The binder covered a largely helical patch on a DUF7673 domain-containing protein from an unclassified Phenylobacterium, where nonpolar side chains and exposed backbone lay between charged residues. It was a 113-residue nanobody, numbered here sequentially along the chain, as is the target. All structures and outcomes are computer predictions, and none was measured.

Target: MDEETKIALARLVALASEDTSGSRVAANFLLAWWNAAELGGFDPTEMWLLDELAVRDLLQVASFIGRNNVYPDALIGREAILGLIARWRGRVTAD

Starting nanobody: QVQLVESGGGLVQPGRSLRLSCAASGYIVSDFYSAWYRQAPGKQRELVASINLFDTTEYADSVKGRFTISRDNGKNTVYLQMNSLKPEDTAVYYCNVNLYGYWGQGTQVTVSS

Computed backbone of the complex, before any changes:
């Protein structure tokens, strides 16, 4: 993973941990990447709620996803993903 | 093929230190989430420390301030520095990578008078 992609992912994860409409969009993207079947897919028109930097970060990460078969918890850890689920889906499984 | 080899365990007295190593082959540790878990007899395996690709670390409350996770990219190795060891730290310690089944075989740490 190149440095530009690491930085983009870091900013996207940080945005997803805030409480704005852009934060919800970032979380929806990250959770769809992890498990769209359980947590919902990503609607590309939600990017209209992001500022330009966030759109570029999301697209940089999406390019990485398209080229690499790697789930986000393998990169940022399971606790980070569970935290996003608790914040944005209101349900955390016992597992 | 990914392989993880833990080392550095042993029998030590309370208050002493150990450094565990998890040498990896078949993947680059700096790009992935890595973690140390431990399991004492009759207990569930518990997360001890983790480090992600951003170098963000997390620790179990029982080890905060005493244990430090780190990695050496040149050696493709993840470390756990364990200071001020207590009898309750006695367990088999496991290295895990990416949460999807890459586990070492474990190294025994025994803290006893």
């Amino acid at each position: 993973m190149d440095e530009e992609t690491k930085i983009a992912l870091a900013r996207l994860v940080a945005l997803a941990s805030e409480d704005t409409s852009g934060s919800r969009v970032a979380a929806n993207f990250l959770l769809a990447w992890w498990n769209a079947a359980e947590l919902g897919g990503f609607d590309p028109t939600e990017m209209w709620l992001l500022d330009e930097l966030a759109v570029r970060d999301l697209l940089q990460v999406a390019s990485f996803i398209g080229r690499n078969n790697v789930y986000p918890d393998a990169l940022i850890g399971r606790e980070a993903i569970l935290g996003l689920i608790a914040r944005w889906r209101g349900r955390v499984t016992a597992d | 093929q990914v392989q993880l080899v833990e080392s550095g365990g042993g029998l030590v007295q309370p208050g002493r230190s150990l450094r565990l190593s998890c040498a990896a082959s078949g993947y680059i540790v700096s790009d992935f989430y890595s973690a140390w878990y431990r399991q004492a007899p009759g207990k569930q395996r518990e997360l001890v420390a983790s480090i992600n690709l951003f170098d963000t670390t997390e620790y179990a409350d029982s080890v905060k301030g005493r244990f430090t996770i780190s990695r050496d990219n040149g050696k493709n190795t993840v470390y756990l520095q364990m200071n001020s060891l207590k009898p309750e730290d006695t367990a088999v310690y496991y290295c895990n990578v990416n949460l999807y089944g890459y586990w070492g075989q474990g190294t025994q740490v025994t803290v006893s008078s």

Step 1 combined S30→F, F32→D and Y33→N in the binder's CDR1 with L99→I in CDR3. On the target, S30 had grazed K6, F32 had packed against V70, A74 and L75, Y33 had met A74 and G77, and L99 had touched D73 and R78. Predicted target engagement fell sharply relative to the starting design. No reliable pose emerged, perhaps because two aromatic contacts gave way to small polar groups.

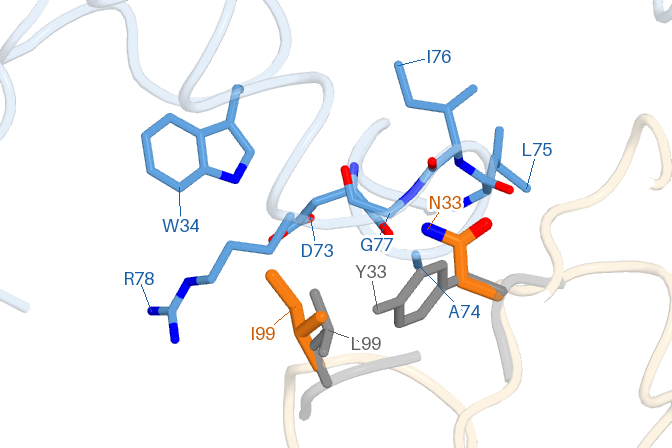
Y33→N and L99→I overlaid on the earlier pose near target D73 to R78, with old side chains gray, new ones orange and target residues blue. Each close-up shows one of several predicted models, with close polar atoms joined by dashes; the text follows the consensus of the predictions, so the two can differ.

Step 2 paired Y33→L with F54→V in CDR2, where F54 had rested on target L9, A10 and I76. The consequence for complex formation was a predicted loss. The binder could not be placed confidently, suggesting that smaller aliphatic groups could not replace both rings.

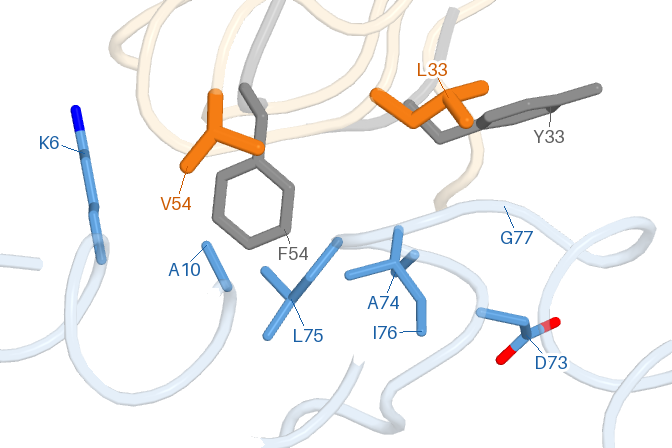
Y33→L and F54→V beside target K6, A10 and D73 to G77.

Step 3 made E58→H in CDR2, where the glutamate had brushed target E79. The binder was predicted to bind better, and this variant became the current lead. H58 packed against target E79, which also gained hydrogen bonds from binder Y33 and S50. Removing a neighboring negative charge probably let that carboxylate settle into the interface.

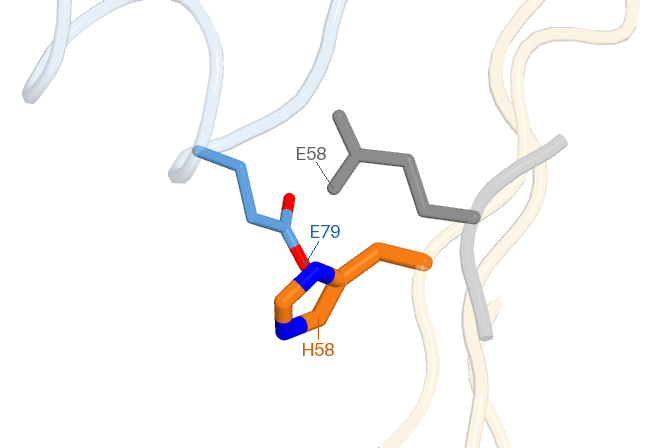
E58→H beside target E79.

Step 4 introduced F32→M and L53→I. F32 had contacted target V70 and L75, while CDR2's L53 had packed on target M1, L75 and I76 and hydrogen-bonded to L75, backbone to backbone. The computed verdict was a loss. M32 only grazed target A74, I53 kept just its L75 contacts, and binder D31 lost a hydrogen bond to target M1. Thinner packing was a plausible cause.

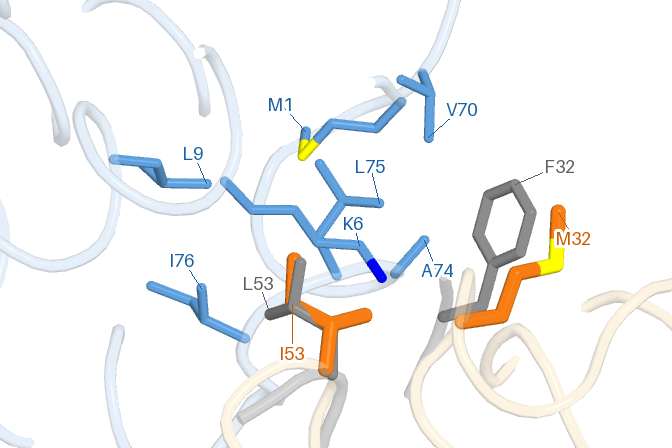
L53→I and F32→M near target M1, V70, A74, L75 and I76.

Step 5 made F32→S alone, removing the ring from target V70 and L75. The predicted hold on the target was far looser. No dependable pose remained, and serine was probably too small and polar for this nonpolar spot.

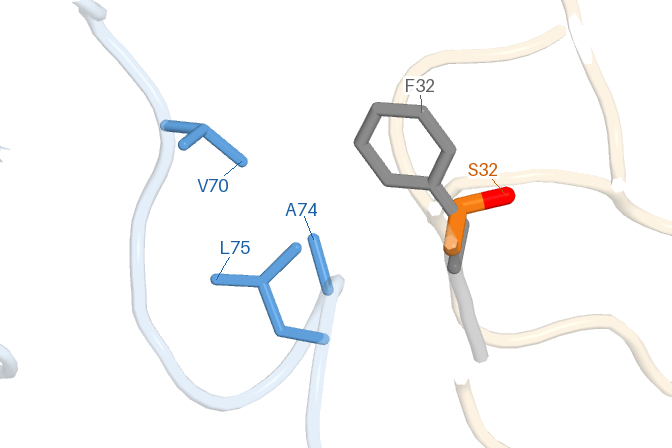
F32→S beside target V70, A74 and L75.

Step 6 tried Y33→H. The tyrosine had packed on target A74, L75, G77 and E79, hydrogen-bonding to E79 and to the backbone of A74 and L75. Modelled engagement was greatly reduced. The binder had no settled placement, possibly because the shorter ring could not both cover this stretch and reach the carboxylate.

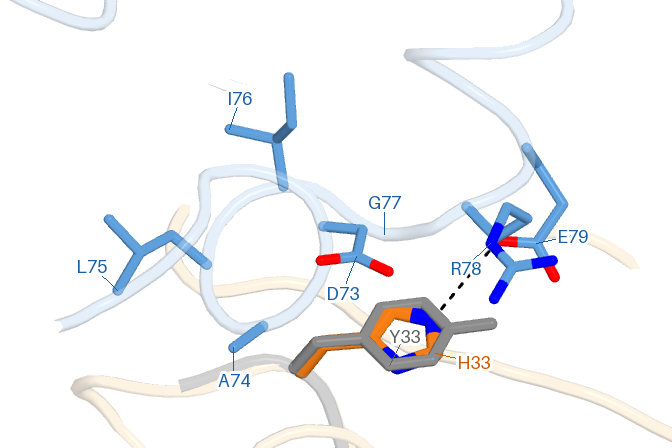
Y33→H along target D73 to E79.

Step 7 combined D31→Y with L99→F. CDR1's D31 had formed a salt bridge with target K6 and a hydrogen bond to the backbone of target M1, and L99 had touched target D73. Predicted complex formation suffered a large loss. With no trustworthy pose, either the missing charge pair or the added bulk could have been responsible.

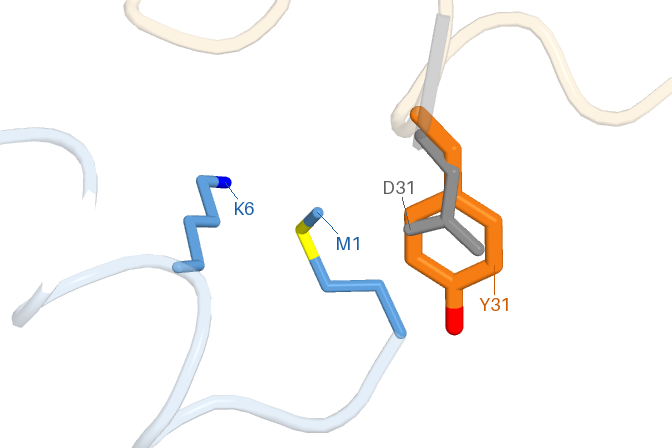
D31→Y beside target M1 and K6.

Step 8 brought S30→W and N52→I. S30 had lain at the edge of target K6, and CDR2's N52 had packed on target I76 and hydrogen-bonded to its backbone. The binder was expected to bind far worse. No convincing pose was found. Isoleucine's side chain cannot make that bond, though the tryptophan may also have interfered.

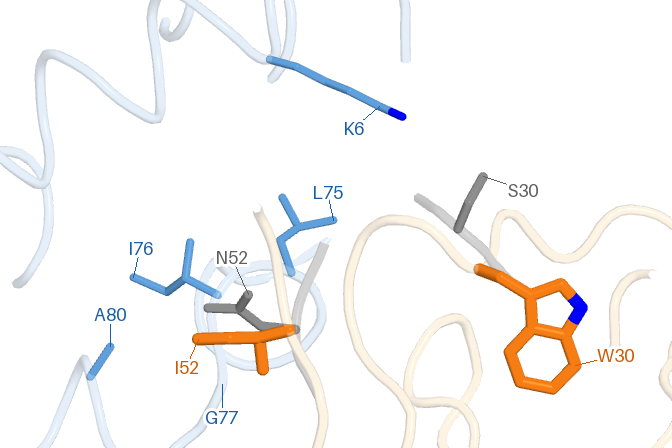
N52→I and S30→W superimposed on the earlier pose near target K6, L75, I76 and G77.

Step 9 made S30→A, L53→Y, F54→L and L99→I. On the target, the old residues had touched, respectively, K6 (lightly); M1, L75 and I76; K6, L9, A10 and I76; and D73. The predicted verdict was a heavy loss. A30 made no stable contact, Y53 spread to target K6, L9 and A10, L54 kept only K6, and I99 moved to A74. Binder N52 lost its bond to target I76, and H58 left target E79. The tyrosine may have pushed CDR2 out of place despite its extra contacts.

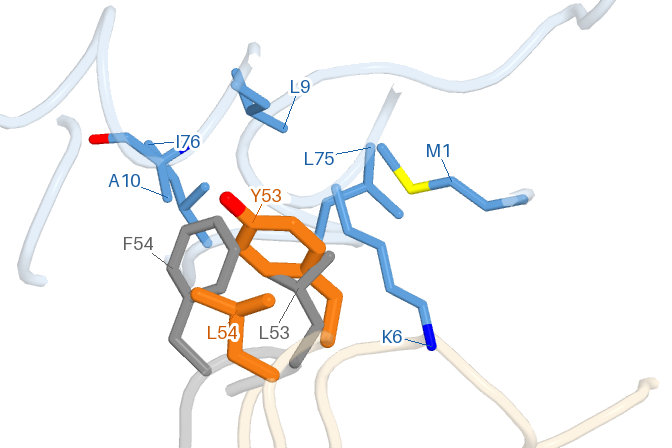
L53→Y and F54→L among target M1, K6, L9, A10, L75 and I76.

Step 10 made N52→R, replacing the amide bonded to the backbone of target I76. The modelled hold became much looser. The pose was uncertain; arginine can donate hydrogen bonds but was probably too long for this one.

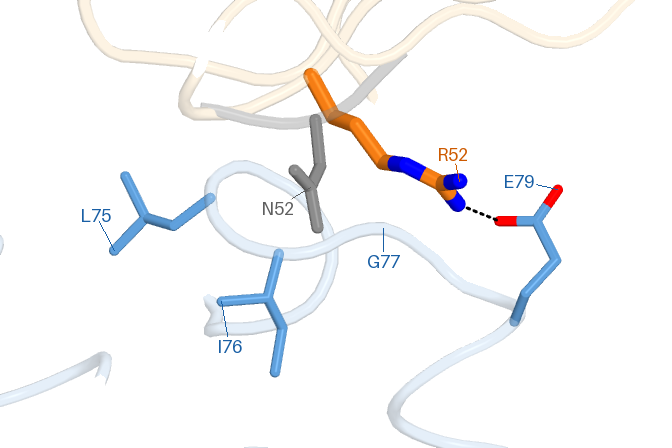
N52→R near target L75, I76, G77 and E79.

Step 11 combined F32→Q, Y33→W, F54→V and Y100→L. The first three positions had covered target V70 and L75, the A74 to E79 stretch, and the nonpolar surface around L9, respectively. CDR3's Y100 had no lasting contact in the current lead. Predicted engagement dropped steeply. No pose was reliable, and the substitutions' separate effects could not be told apart.

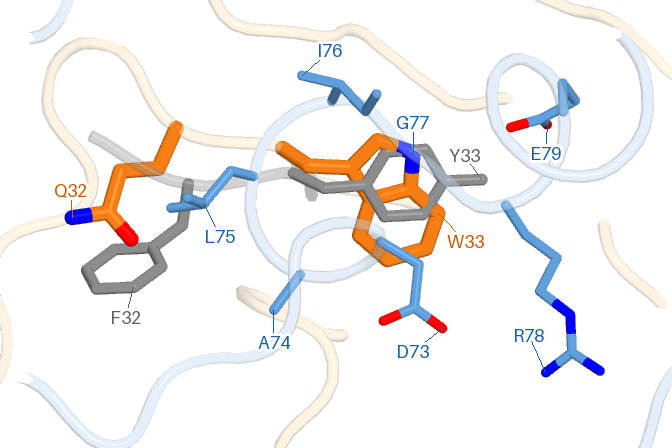
Y33→W and F32→Q overlaid on the earlier pose along target D73 to E79.

Step 12 tested N52→F, again at the residue bonded to target I76. The computed effect on complex formation was a large loss. As with arginine, no credible pose formed, which suggested a need for a compact hydrogen-bonding side chain.

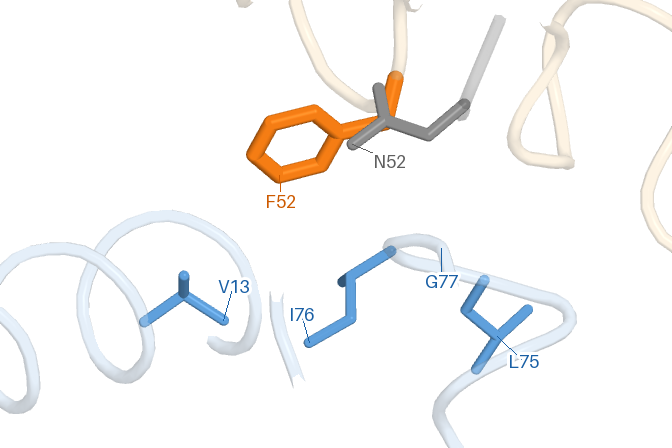
N52→F near target V13, L75, I76 and G77.

Step 13 made F54→M, where the ring had lain against target K6, L9, A10 and I76. The binder came out binding worse in the prediction. M54 kept target A10 and I76 and reached V13 but left K6 and L9, while the D31 bond to target M1 and Y33 packing on target A74 disappeared. A flexible chain seemed to fill this site less well than a flat ring.

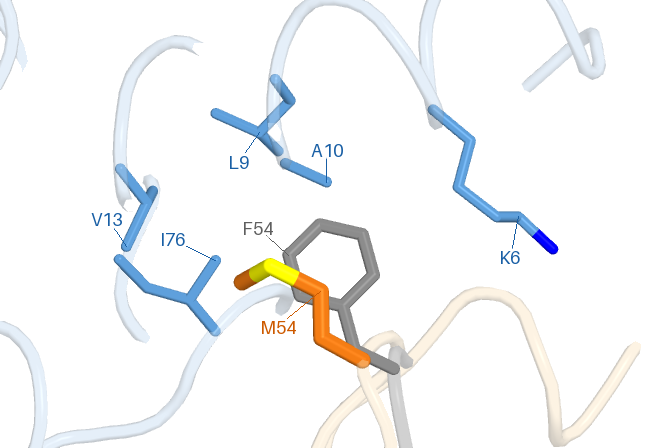
F54→M among target K6, L9, A10, V13 and I76.

Step 14 paired F32→M with L99→D. F32 had packed on target V70 and L75, and L99 on target D73. The predicted verdict was a large gain, and the pair entered the current lead. M32 packed on target A74 and L75, and D99 formed a salt bridge with target R78 despite lying near the like-charged D73. Binder Y33 also reached target R78 and L53 gained a backbone hydrogen bond to target K6, though D31 lost its bond to target M1. The salt bridge was an attractive explanation, but neither substitution was tested alone.

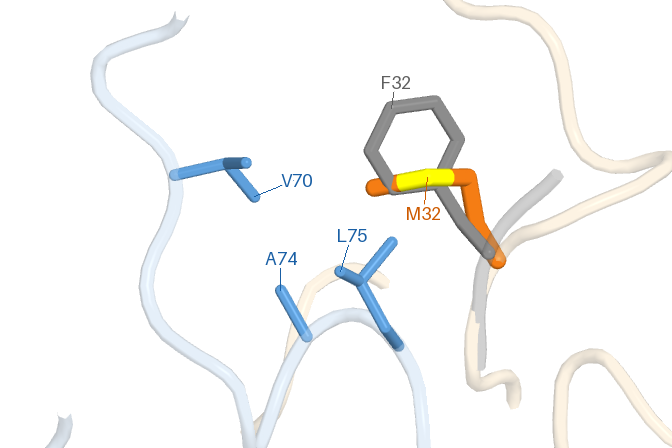
F32→M beside target V70, A74 and L75.

Step 15 made I28→T in CDR1, L53→I in CDR2, and N98→G and G101→M in CDR3. I28 and G101 had no stable contacts, N98 had skimmed target A74, and L53 had touched target M1, K6, L75 and I76. The predicted hold was tighter, and all four were carried forward. I53 retained target M1 and L75, G98 and M101 grazed target A74, and T28 made no steady contact. Binder S30 gained a backbone hydrogen bond to target K6 and Y33 traded packing on target R78 for L75, while M32 lost its packing. These mixed shifts did not clearly explain the gain.

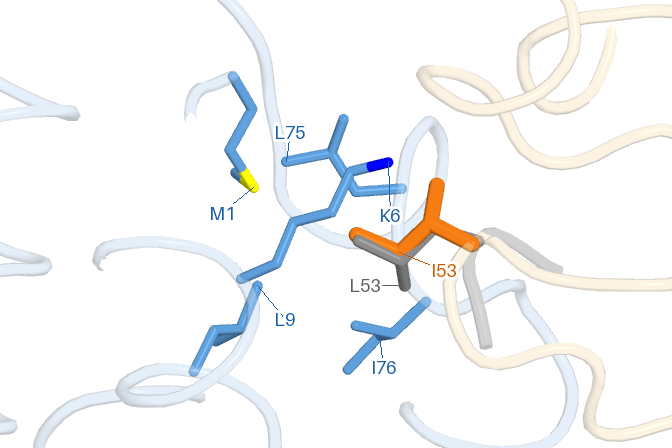
L53→I near target M1, K6, L9, L75 and I76.

Step 16 combined Y33→R, N52→T, F54→A and D99→G. The old residues had engaged the target at E79 and nearby backbone, I76, the L9 surface and R78, respectively. Modelled engagement was far below the current lead's. No firm pose survived, probably because several anchors went at once.

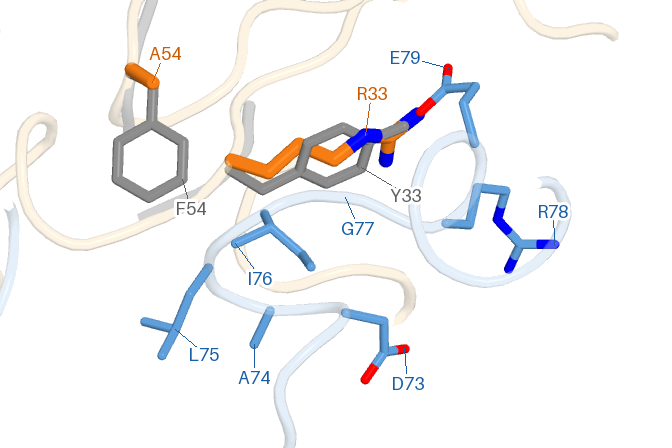
Y33→R and F54→A superimposed on the earlier pose, with target D73 to E79 drawn.

Step 17 made G98→E, where the glycine had only brushed target A74. Complex formation showed a large predicted loss. E98 packed on A74, but binder D99 lost its packing against target R78. Extra bulk, or another negative charge near D99 and target D73, may have disturbed the loop.

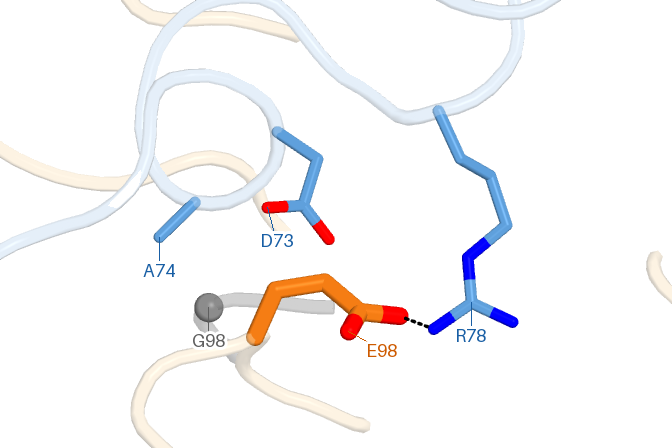
G98→E near target D73, A74 and R78.

Step 18 tried S50→P in CDR2, where the serine had hydrogen-bonded to target E79. The binder was predicted to bind much worse. P50 made no lasting contact, and both Y33 and H58 stopped packing on target E79, although Y33 gained target I76. Proline lacks the hydroxyl and may also have distorted the strand.

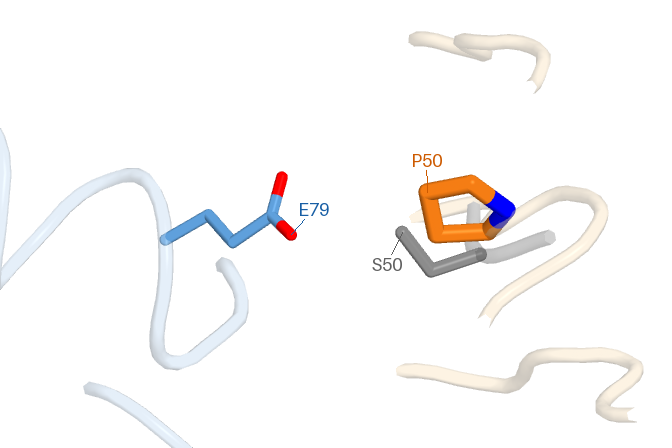
S50→P beside target E79.

The best design overall came from step 15 and carried I28→T, F32→M, L53→I, E58→H, N98→G, L99→D and G101→M. Its interface was modelled with confidence, and its predicted binding was far better than the starting design's.

Final nanobody: QVQLVESGGGLVQPGRSLRLSCAASGYTVSDMYSAWYRQAPGKQRELVASINIFDTTHYADSVKGRFTISRDNGKNTVYLQMNSLKPEDTAVYYCNVGDYMYWGQGTQVTVSS

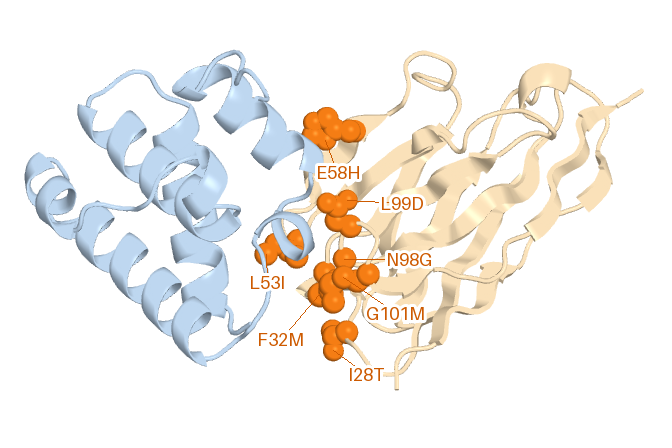
The whole final complex, with the target pale blue, the binder pale orange and side chains that differ from the start as orange spheres.

The predictions favored a binder that followed the target's A74 to E79 stretch, pairing backbone with backbone through Y33 and I53 and bonding to target I76 through the small amide of N52. Target E79 was best met by the hydroxyls of binder Y33 and S50, with histidine in place of glutamate at 58. The nonpolar surface of target L9, A10 and I76 preferred phenylalanine at binder 54, and leucine or isoleucine at 53 could cover target M1 and L75. Binder aspartates at 31 and 99 paired with target K6 and R78, although neither was tested in isolation. The predictions argued against serine at binder 32, histidine at 33, proline at 50, bulky residues at 52, methionine at 54 and glutamate at 98.